Fitting a minibinder to an acidic, loop-rich surface

A surface crowded with carboxylates is awkward to bind. Aspartate and glutamate are comfortable in water, and a partner that covers them has to replace that water with hydrogen bonds or positive charge. This site on a DUF6985 domain-containing protein from Clostridium estertheticum subsp. estertheticum has many, mostly on loops, with a few hydrophobic side chains among them.

The target sequence: MKKIVDSVFGELKYELGWRKIYNINIFGCNNDVILIVDGEENREIMEEQREIFLEFDKNKKKFLNIAEENLFKYYVNNLDEIRDYIDKSEWDDLAPQITNRNQLSRILTPCEVIIPNFMEEGSVVFAIAFNNTWQEEHTLVIKFENDSIEIGSEDIIL

The starting design, a 75-residue minibinder: QKESIEDNYGKFAEKIKEIYLKLKSKANSGNKKAKLKRMEDLLKTVNDPKTSPKDKKEAYEELFRLARILARQLR

Predicted complex (target, then binder):
């Protein structure tokens, strides 16, 4: 397993991208997640990837607050569809009704912060992925692309 | 320029083919099998000598992202 020390990211280990443990506070909980900087083992990390991470890390509270707000709205607005595939006896465990964003900590667990390397000139893209309790075969992803936000499955970061 | 580096994408894809084969034996749902089928098609695209350098780059980038996602989902 190859290791590097990057001037911005610090120590990274390679496993299908450059990886390190990174802490985020979301839904009222501290979580250690995997920061993933996409790229090949024998290619250099892009300066654009460093710039995106610095912007995220510097404004971490702001971006995580935006993520909380939008994930809360997404969940509440889509609860009926989420429940369509869940036995009714499991709704309270797997897809409960919630009244505040911090209750999402029961059903969403952040697992990755992703800085892709497929950015076109001038594009700023990163994403946060979550394990969820209602659909084991997918993760829930919030993608920040410039000034827009998209929420969906891992397919949105393909 | 990135678009002209076609030989390297073939070498990069060989590493991912090994991961694909390991993941193929572990797929347990229709969604995961669909992603594996897409990876198989992308491997063919990257390795086809008639594929343009731009198309090889795009196919490889999707292939890499699929491998990462499936490796996490399949352990």
């Amino acid at each position: 397993m190859k290791k590097i020390v990057d001037s911005v990211f610090g120590e990274l280990k390679y496993e299908l991208g450059w990886r390190k443990i990174y802490n985020i506070n979301i839904f009222g909980c501290n979580n250690d997640v995997i920061l993933i900087v996409d790229g090949e083992e024998n290619r250099e990390i892009m300066e654009e990837q460093r710039e995106i991470f610095l912007e995220f890390d510097k404004n971490k509270k702001k971006f995580l607050n935006i993520a909380e707000e939008n994930l809360f709205k997404y969940y509440v607005n889509n609860l009926d569809e989420i429940r369509d595939y869940i036995d009714k006896s499991e709704w309270d465990d797997l897809a409960p009704q919630i009244t505040n964003r911090n209750q999402l900590s029961r059903i969403l667990t952040p697992c990755e912060v992703i800085i892709p390397n497929f950015m076109e000139e001038g594009s700023v893209v990163f994403a946060i992925a979550f394990n969820n309790t209602w659909q084991e075969e997918h993760t829930l992803v919030i993608k920040f692309e410039n000034d827009s936000i998209e929420i969906g499955s891992e397919d949105i970061i393909l | 320029q990135k678009e002209s580096i076609e030989d390297n994408y073939g070498k990069f894809a060989e590493k991912i083919k090994e991961i694909y084969l390991k993941l193929k034996s572990k797929a347990n749902s229709g969604n995961k099998k669909a992603k594996l089928k897409r990876m198989e098609d992308l491997l063919k695209t990257v390795n086809d000598p008639k594929t343009s350098p731009k198309d090889k780059k795009e196919a490889y980038e999707e292939l890499f992202r699929l491998a990462r996602i499936l490796a996490r989902q399949l352990r």

All structures and outcomes here are computed predictions, plausible but untested by experiment.

The binder has three helices. The third supplies most of the interface, setting Phe64 against target Leu16, Leu66 and Ile69 against target Leu158, and arginines beside target Asp38 and Glu112. Each step mutates the parent sequence, meaning the best binder so far.

Step 1 is Phe64Arg + Arg65Asp, a change that seems to hurt predicted binding. In the parent sequence, Phe64 lies on target Leu16, Gly17, Asp38 and Gly39, while Arg65 rests against target Phe118 and Leu158. The variant cannot be placed reliably, perhaps because it loses that packing and brings another carboxylate to an acidic site.

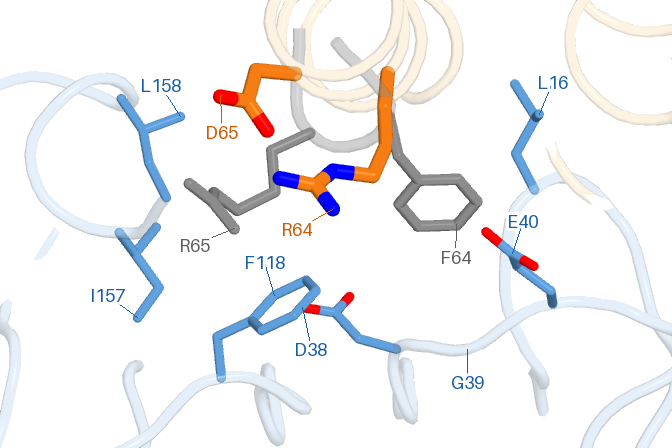
Phe64Arg + Arg65Asp, with old side chains in gray, new ones in orange, and target residues including Leu16, Asp38 and Leu158 in blue. In every panel, a dashed line is a polar contact in that particular model; the text goes by what most predictions agree on, which may be fewer bonds.

In step 2, predicted binding by the Asn31His + Arg65Ile + Arg72Glu variant trails that of the parent sequence. Binder Asn31 normally hydrogen bonds to the backbone of target Glu137, and binder Arg72 pairs with target Glu112. With both replaced alongside Arg65, and no dependable structure, the cost cannot be assigned.

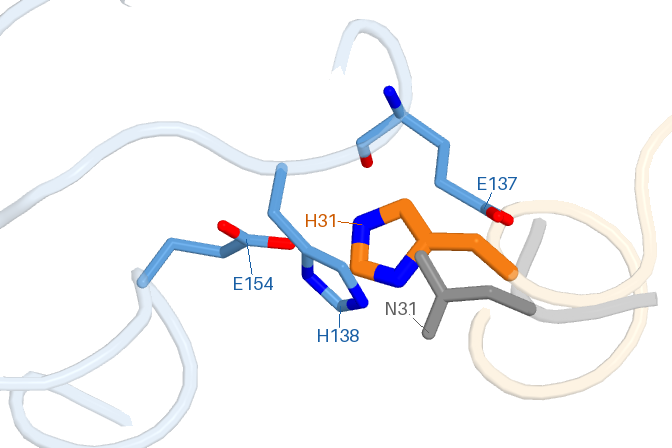
Asn31His overlaid on the parent pose, near target Glu137, His138 and Glu154.

In step 3, Tyr60Val + Phe64Asn + Arg72Glu strengthens modelled binding to the target. Binder Val60 still touches target Glu40. Binder Asn64 exchanges aromatic packing for hydrogen bonds to target Tyr14, Glu40 and the Gly39 backbone, suggesting that a small amide suits this polar spot. Binder Glu72 finds a salt bridge with target Arg19, although its old partner Glu112 is now a like charge. The three mutations share the credit and enter the parent sequence.

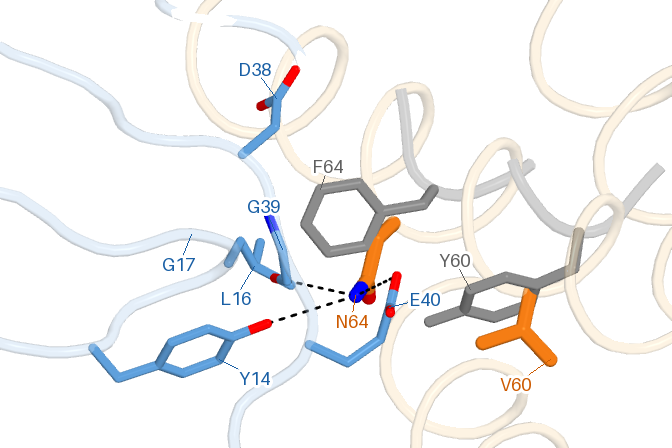
Phe64Asn + Tyr60Val with target Tyr14, Gly39 and Glu40.

Step 4, Leu66Phe + Ala71Val + Gln73Leu, seems to hurt badly in the model, leaving no trustworthy complex. Leucine cannot make the hydrogen bonds from binder Gln73 to target Glu154 and the Glu137 backbone, and the larger Phe66 may crowd target Leu158.

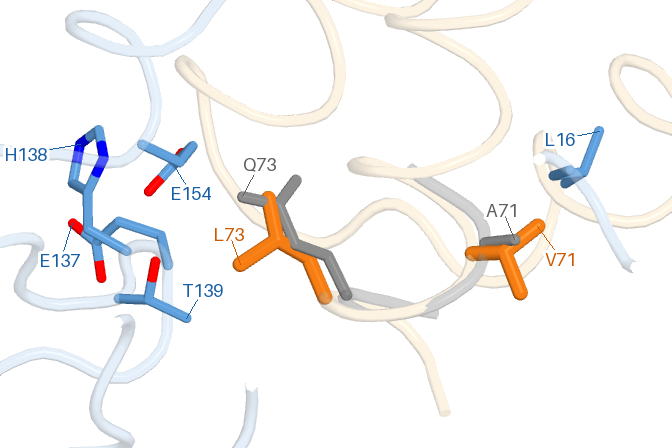
Gln73Leu + Ala71Val with target Leu16, Glu137 and Glu154.

In step 5, computed binding by the Lys15Arg + Leu66Phe + Ile69Leu + Glu72Gln variant falls far behind the parent sequence. Neutral Gln72 cannot keep the salt bridge to target Arg19, and binder positions 66 and 69 both change shape against target Leu158. Poor fit there is plausible, but the placement is too uncertain to tell.

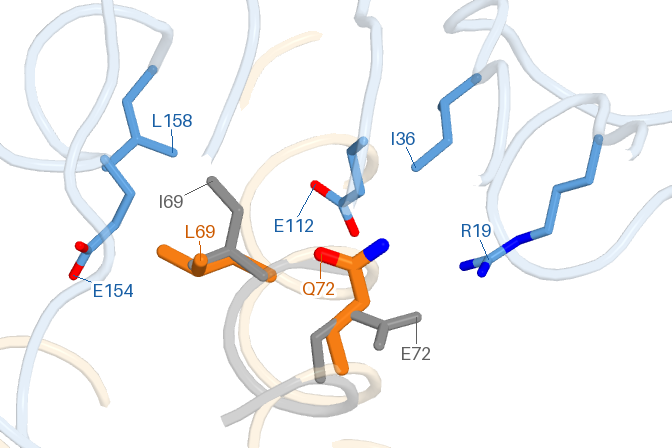
Ile69Leu + Glu72Gln overlaid on the parent pose, near target Arg19, Glu112 and Leu158.

In step 6, Tyr9Phe + Glu61Ser + Glu72Lys leaves predicted binding about unchanged. Binder Ser61 turns a like-charge encounter with target Glu40 into a hydrogen bond, and binder Lys72 pairs with target Glu112 instead of Arg19. Meanwhile, binder Phe9 loses target Arg43, and binder Arg68 gives up a bridge to target Glu112. Gains and losses appear to cancel, and the parent sequence stays.

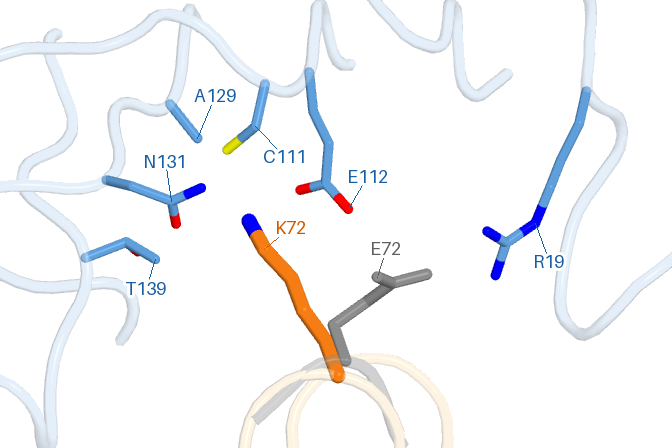
Glu72Lys with target Arg19, Glu112 and Asn131.

Step 7, Glu40Lys + Gln73Met, seems to do large harm to predicted binding. The binder's own Glu40 has no lasting target contact, while methionine cannot reproduce Gln73's hydrogen bonds to target Glu137 and Glu154. The variant has no clear docking position, and either mutation could be responsible.

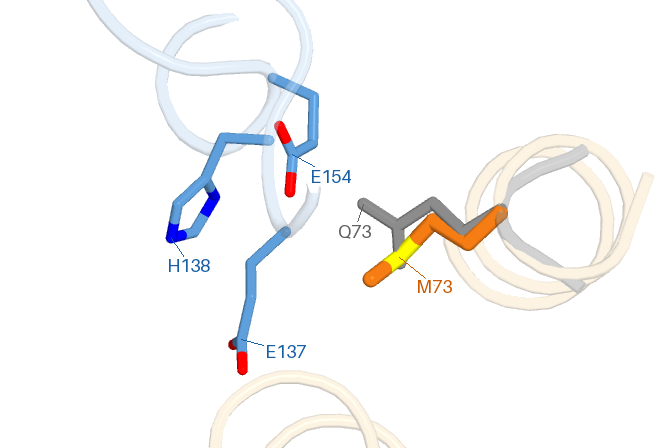
Gln73Met overlaid on the parent pose, near target Glu137, His138 and Glu154.

In step 8, expected binding by the Lys35Arg + Arg65Gln + Leu66Glu + Ile69Phe variant lags far behind the parent sequence. Binder Lys35 ordinarily bridges to target Glu154 and Asp155, and the other three positions gather around target Leu158. No reliable structure emerges, but pressing a carboxylate against that leucine is probably costly.

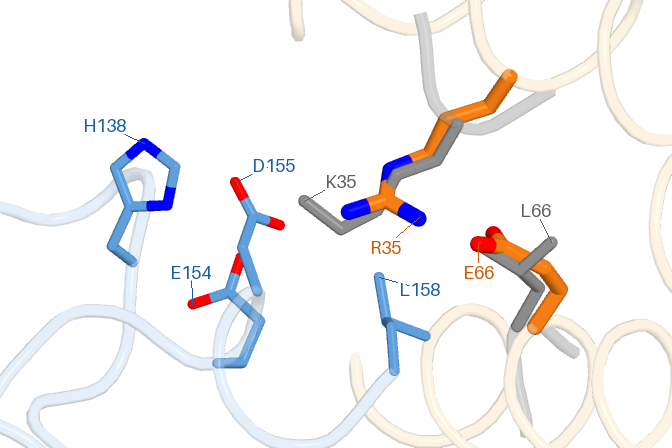
Lys35Arg + Leu66Glu overlaid on the parent pose, near target Glu154, Asp155 and Leu158.

In step 9, Lys15His + Arg65His + Arg68Phe + Gln73Trp sharply weakens modelled binding. In the parent sequence, Lys15 pairs with target Glu41, and Arg68 with target Asp38 and Glu112. Removing so much positive charge may be why the variant finds no convincing position.

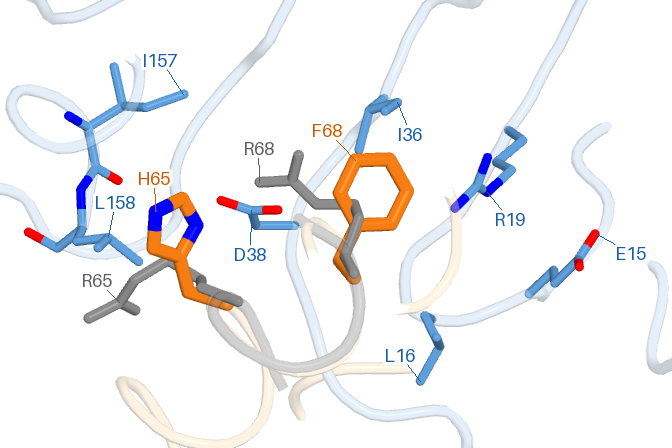
Arg68Phe + Arg65His overlaid on the parent pose, near target Ile36, Asp38 and Leu158.

Step 10, Phe12Trp + Asn64Leu + Arg68Ser + Glu72Asp, seems to hurt greatly in the prediction. The new arrangement is uncertain, but leucine lacks the hydrogen-bonding amide of binder Asn64. Serine is also uncharged and probably too short to replace binder Arg68 against target Leu16 and Ile36.

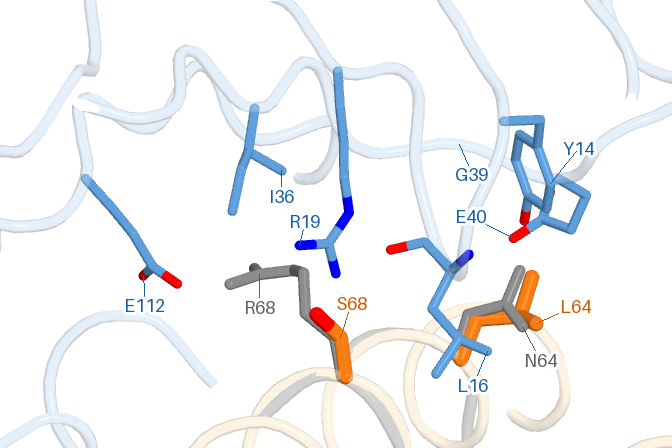
Arg68Ser + Asn64Leu overlaid on the parent pose, near target Tyr14, Leu16 and Ile36.

In step 11, predicted binding by the Asn31Ser + Arg65Trp + Glu72Asn variant trails the parent sequence by a wide margin. Binder Arg65 lies among target Asp38, Phe118 and Leu158 and hydrogen bonds to target Asn117. A rigid indole may fit poorly there, though the complex is too doubtful to confirm it.

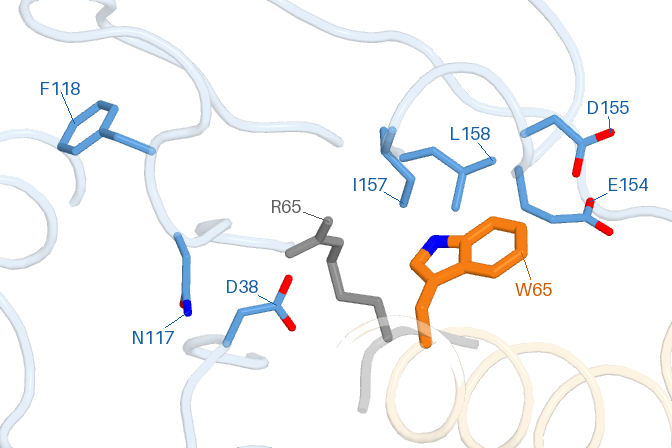
Arg65Trp with target Asp38, Asn117, Phe118 and Leu158.

In step 12, Lys57His + Glu61Leu strengthens computed binding. Where binder Lys57 only grazes target Arg43, His57 hydrogen bonds to target Glu40 and Asn117 and nestles against Arg43 and Met119. Binder Leu61 removes a negative charge beside target Glu40 and covers target Gly39 and Asn117. Elsewhere, binder Lys32 and Arg65 gain salt bridges to target Glu137 and Asp38, respectively. Closer packing and less repulsion probably both contribute, and the pair joins the parent sequence.

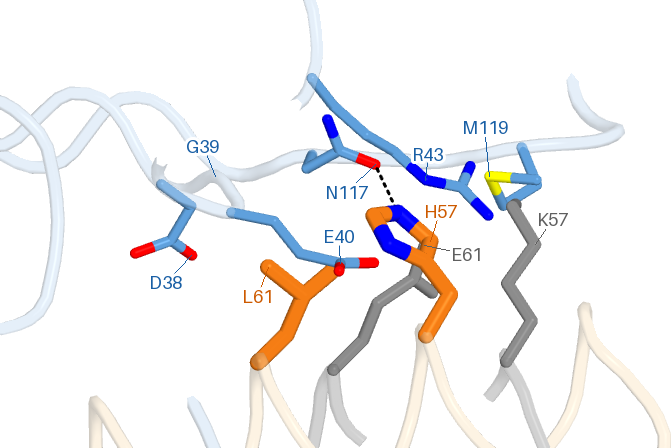
Glu61Leu + Lys57His with target Gly39, Glu40, Asn117 and Met119.

Step 13, Tyr9Phe + Ser29Thr + Asn31Asp, seems to hurt modelled binding. Each position loses a hydrogen bond: binder Tyr9's to target Glu40, and those of binder Ser29 and Asn31 to target Glu137. The new Asp31 also sits near target Glu154 and Asp155, which may add repulsion.

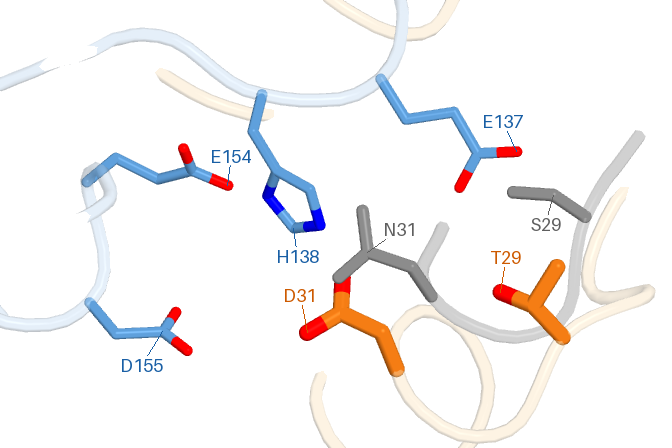
Asn31Asp + Ser29Thr with target Glu137, Glu154 and Asp155.

In step 14, expected binding by the Tyr9Lys + Leu61Thr + Glu72Thr variant is far below that of the parent sequence. At stake are the binder's Tyr9 contact with target Glu40, its Leu61 packing, and the hydrogen bond its Glu72 now makes to target Asn131. Small, polar Thr61 may cover target Gly39 poorly, but there is no credible structure to check.

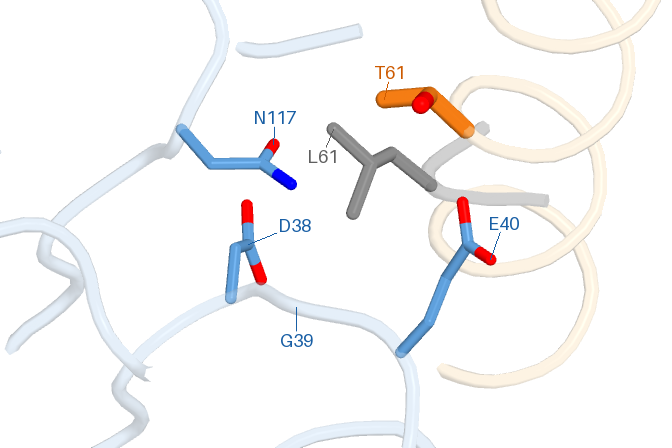
Leu61Thr with target Gly39, Glu40 and Asn117.

In step 15, Pro53Ile + Arg65Tyr + Arg68Gln greatly weakens predicted binding. Binder Pro53 merely brushes target Arg43, whereas the arginines bridge to target Asp38 and Glu112. Losing their charges is a likely reason that the variant settles nowhere definite.

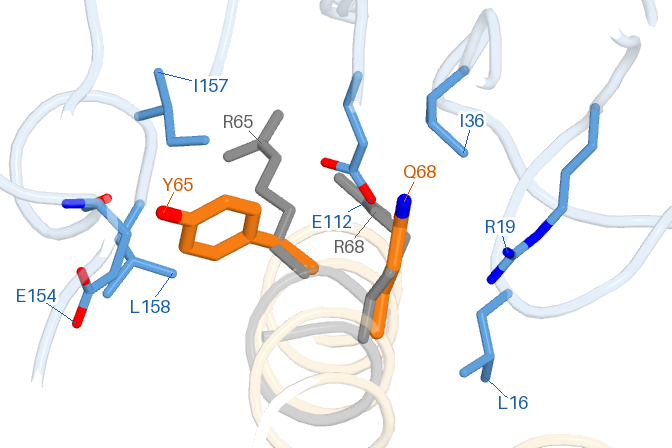
Arg68Gln + Arg65Tyr overlaid on the parent pose, near target Ile36, Glu112 and Leu158.

Step 16, Ala34Gly + Glu62Lys, seems to hurt in the model. Neither binder position holds a target contact before or after, although binder Tyr9 loses its hydrogen bond to target Glu40. The contacts explain little here; glycine may loosen the second helix.

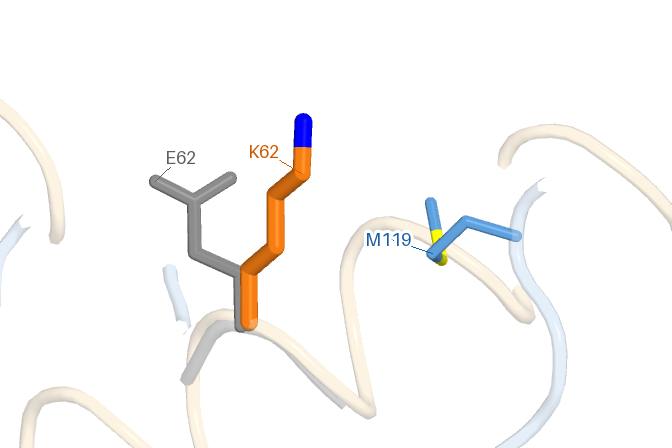
Glu62Lys with target Met119.

In step 17, Asn31Asp + Ala71Ile + Glu72Lys + Gln73Met strengthens predicted binding. Binder Lys72 trades a hydrogen bond with target Asn131 for a salt bridge with target Glu112. Yet binder Ile71 only skims target Leu16, binder Asp31 and Met73 give up hydrogen bonds, and Asp31 faces target carboxylates. The contacts do not fully explain the gain. Asp31, Lys72 and Met73 all appear in earlier variants that bring no improvement, so context seems to matter. All four mutations are carried forward.

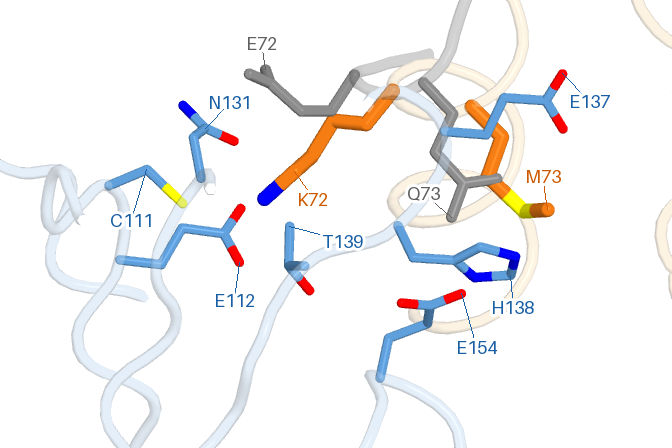
Gln73Met + Glu72Lys with target Glu112, Asn131, Glu137 and Glu154.

In step 18, computed binding by the Ile16Leu + Asn28Thr + Ser29Thr variant trails that of the parent sequence. Binder position 16 makes only glancing contact with target Leu16 either way, and the two loop positions make none that lasts. Binder Ile19 even regains packing against target Leu16, so the contacts leave this result unexplained.

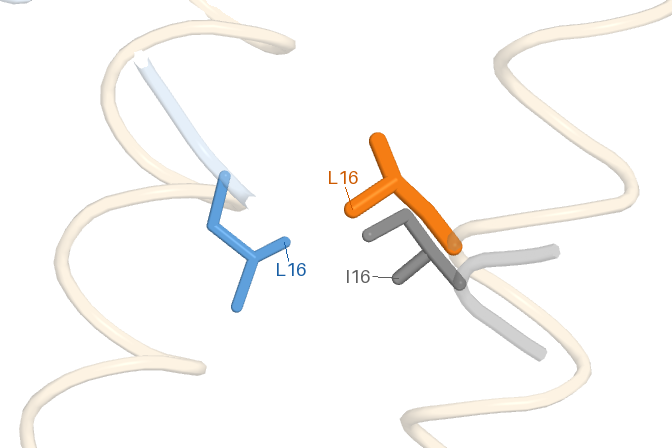
The binder's Ile16Leu with the target's Leu16.

The best design is the one from step 17, predicted to bind far better than the start and modelled with a confident interface. It carries Asn31Asp + Lys57His + Tyr60Val + Glu61Leu + Phe64Asn + Ala71Ile + Arg72Lys + Gln73Met.

Its sequence: QKESIEDNYGKFAEKIKEIYLKLKSKANSGDKKAKLKRMEDLLKTVNDPKTSPKDKHEAVLELNRLARILIKMLR

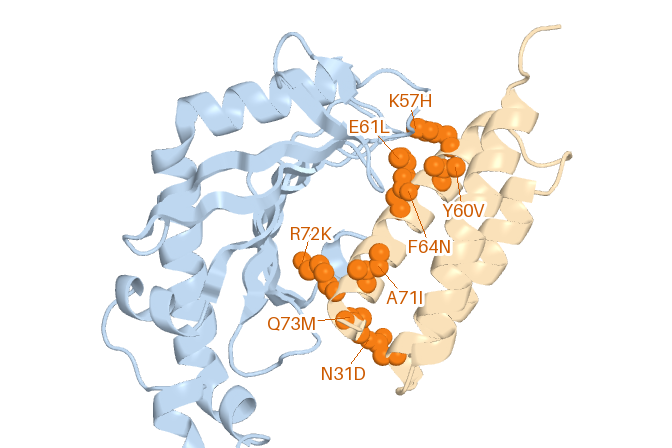
The final complex, with the target in pale blue, the binder in pale orange, and side chains that differ from the start as orange spheres.

The predictions favor a third helix that meets the target loop around Gly39 and Glu40 with largely neutral side chains: a hydrogen-bonding ring at binder position 57, aliphatic residues at 60 and 61, and a small amide at 64. They favor long, positive side chains at binder positions 65, 68 and 72, facing target Asp38 and Glu112, although 72 also tolerates glutamate. Binder Leu66 and Ile69 cover target Leu158, while the binder's Tyr9, Lys15, Lys32 and Lys35 engage the surrounding carboxylates.

The predictions disfavor variants that replace binder Arg65 or Arg68, put an aromatic or acidic residue at 66, or reshape Ile69. Every step combines mutations, so these are patterns rather than isolated effects. Together they point to a binder that offers positive charge or hydrogen bonds to the target's acids and close aliphatic packing between them.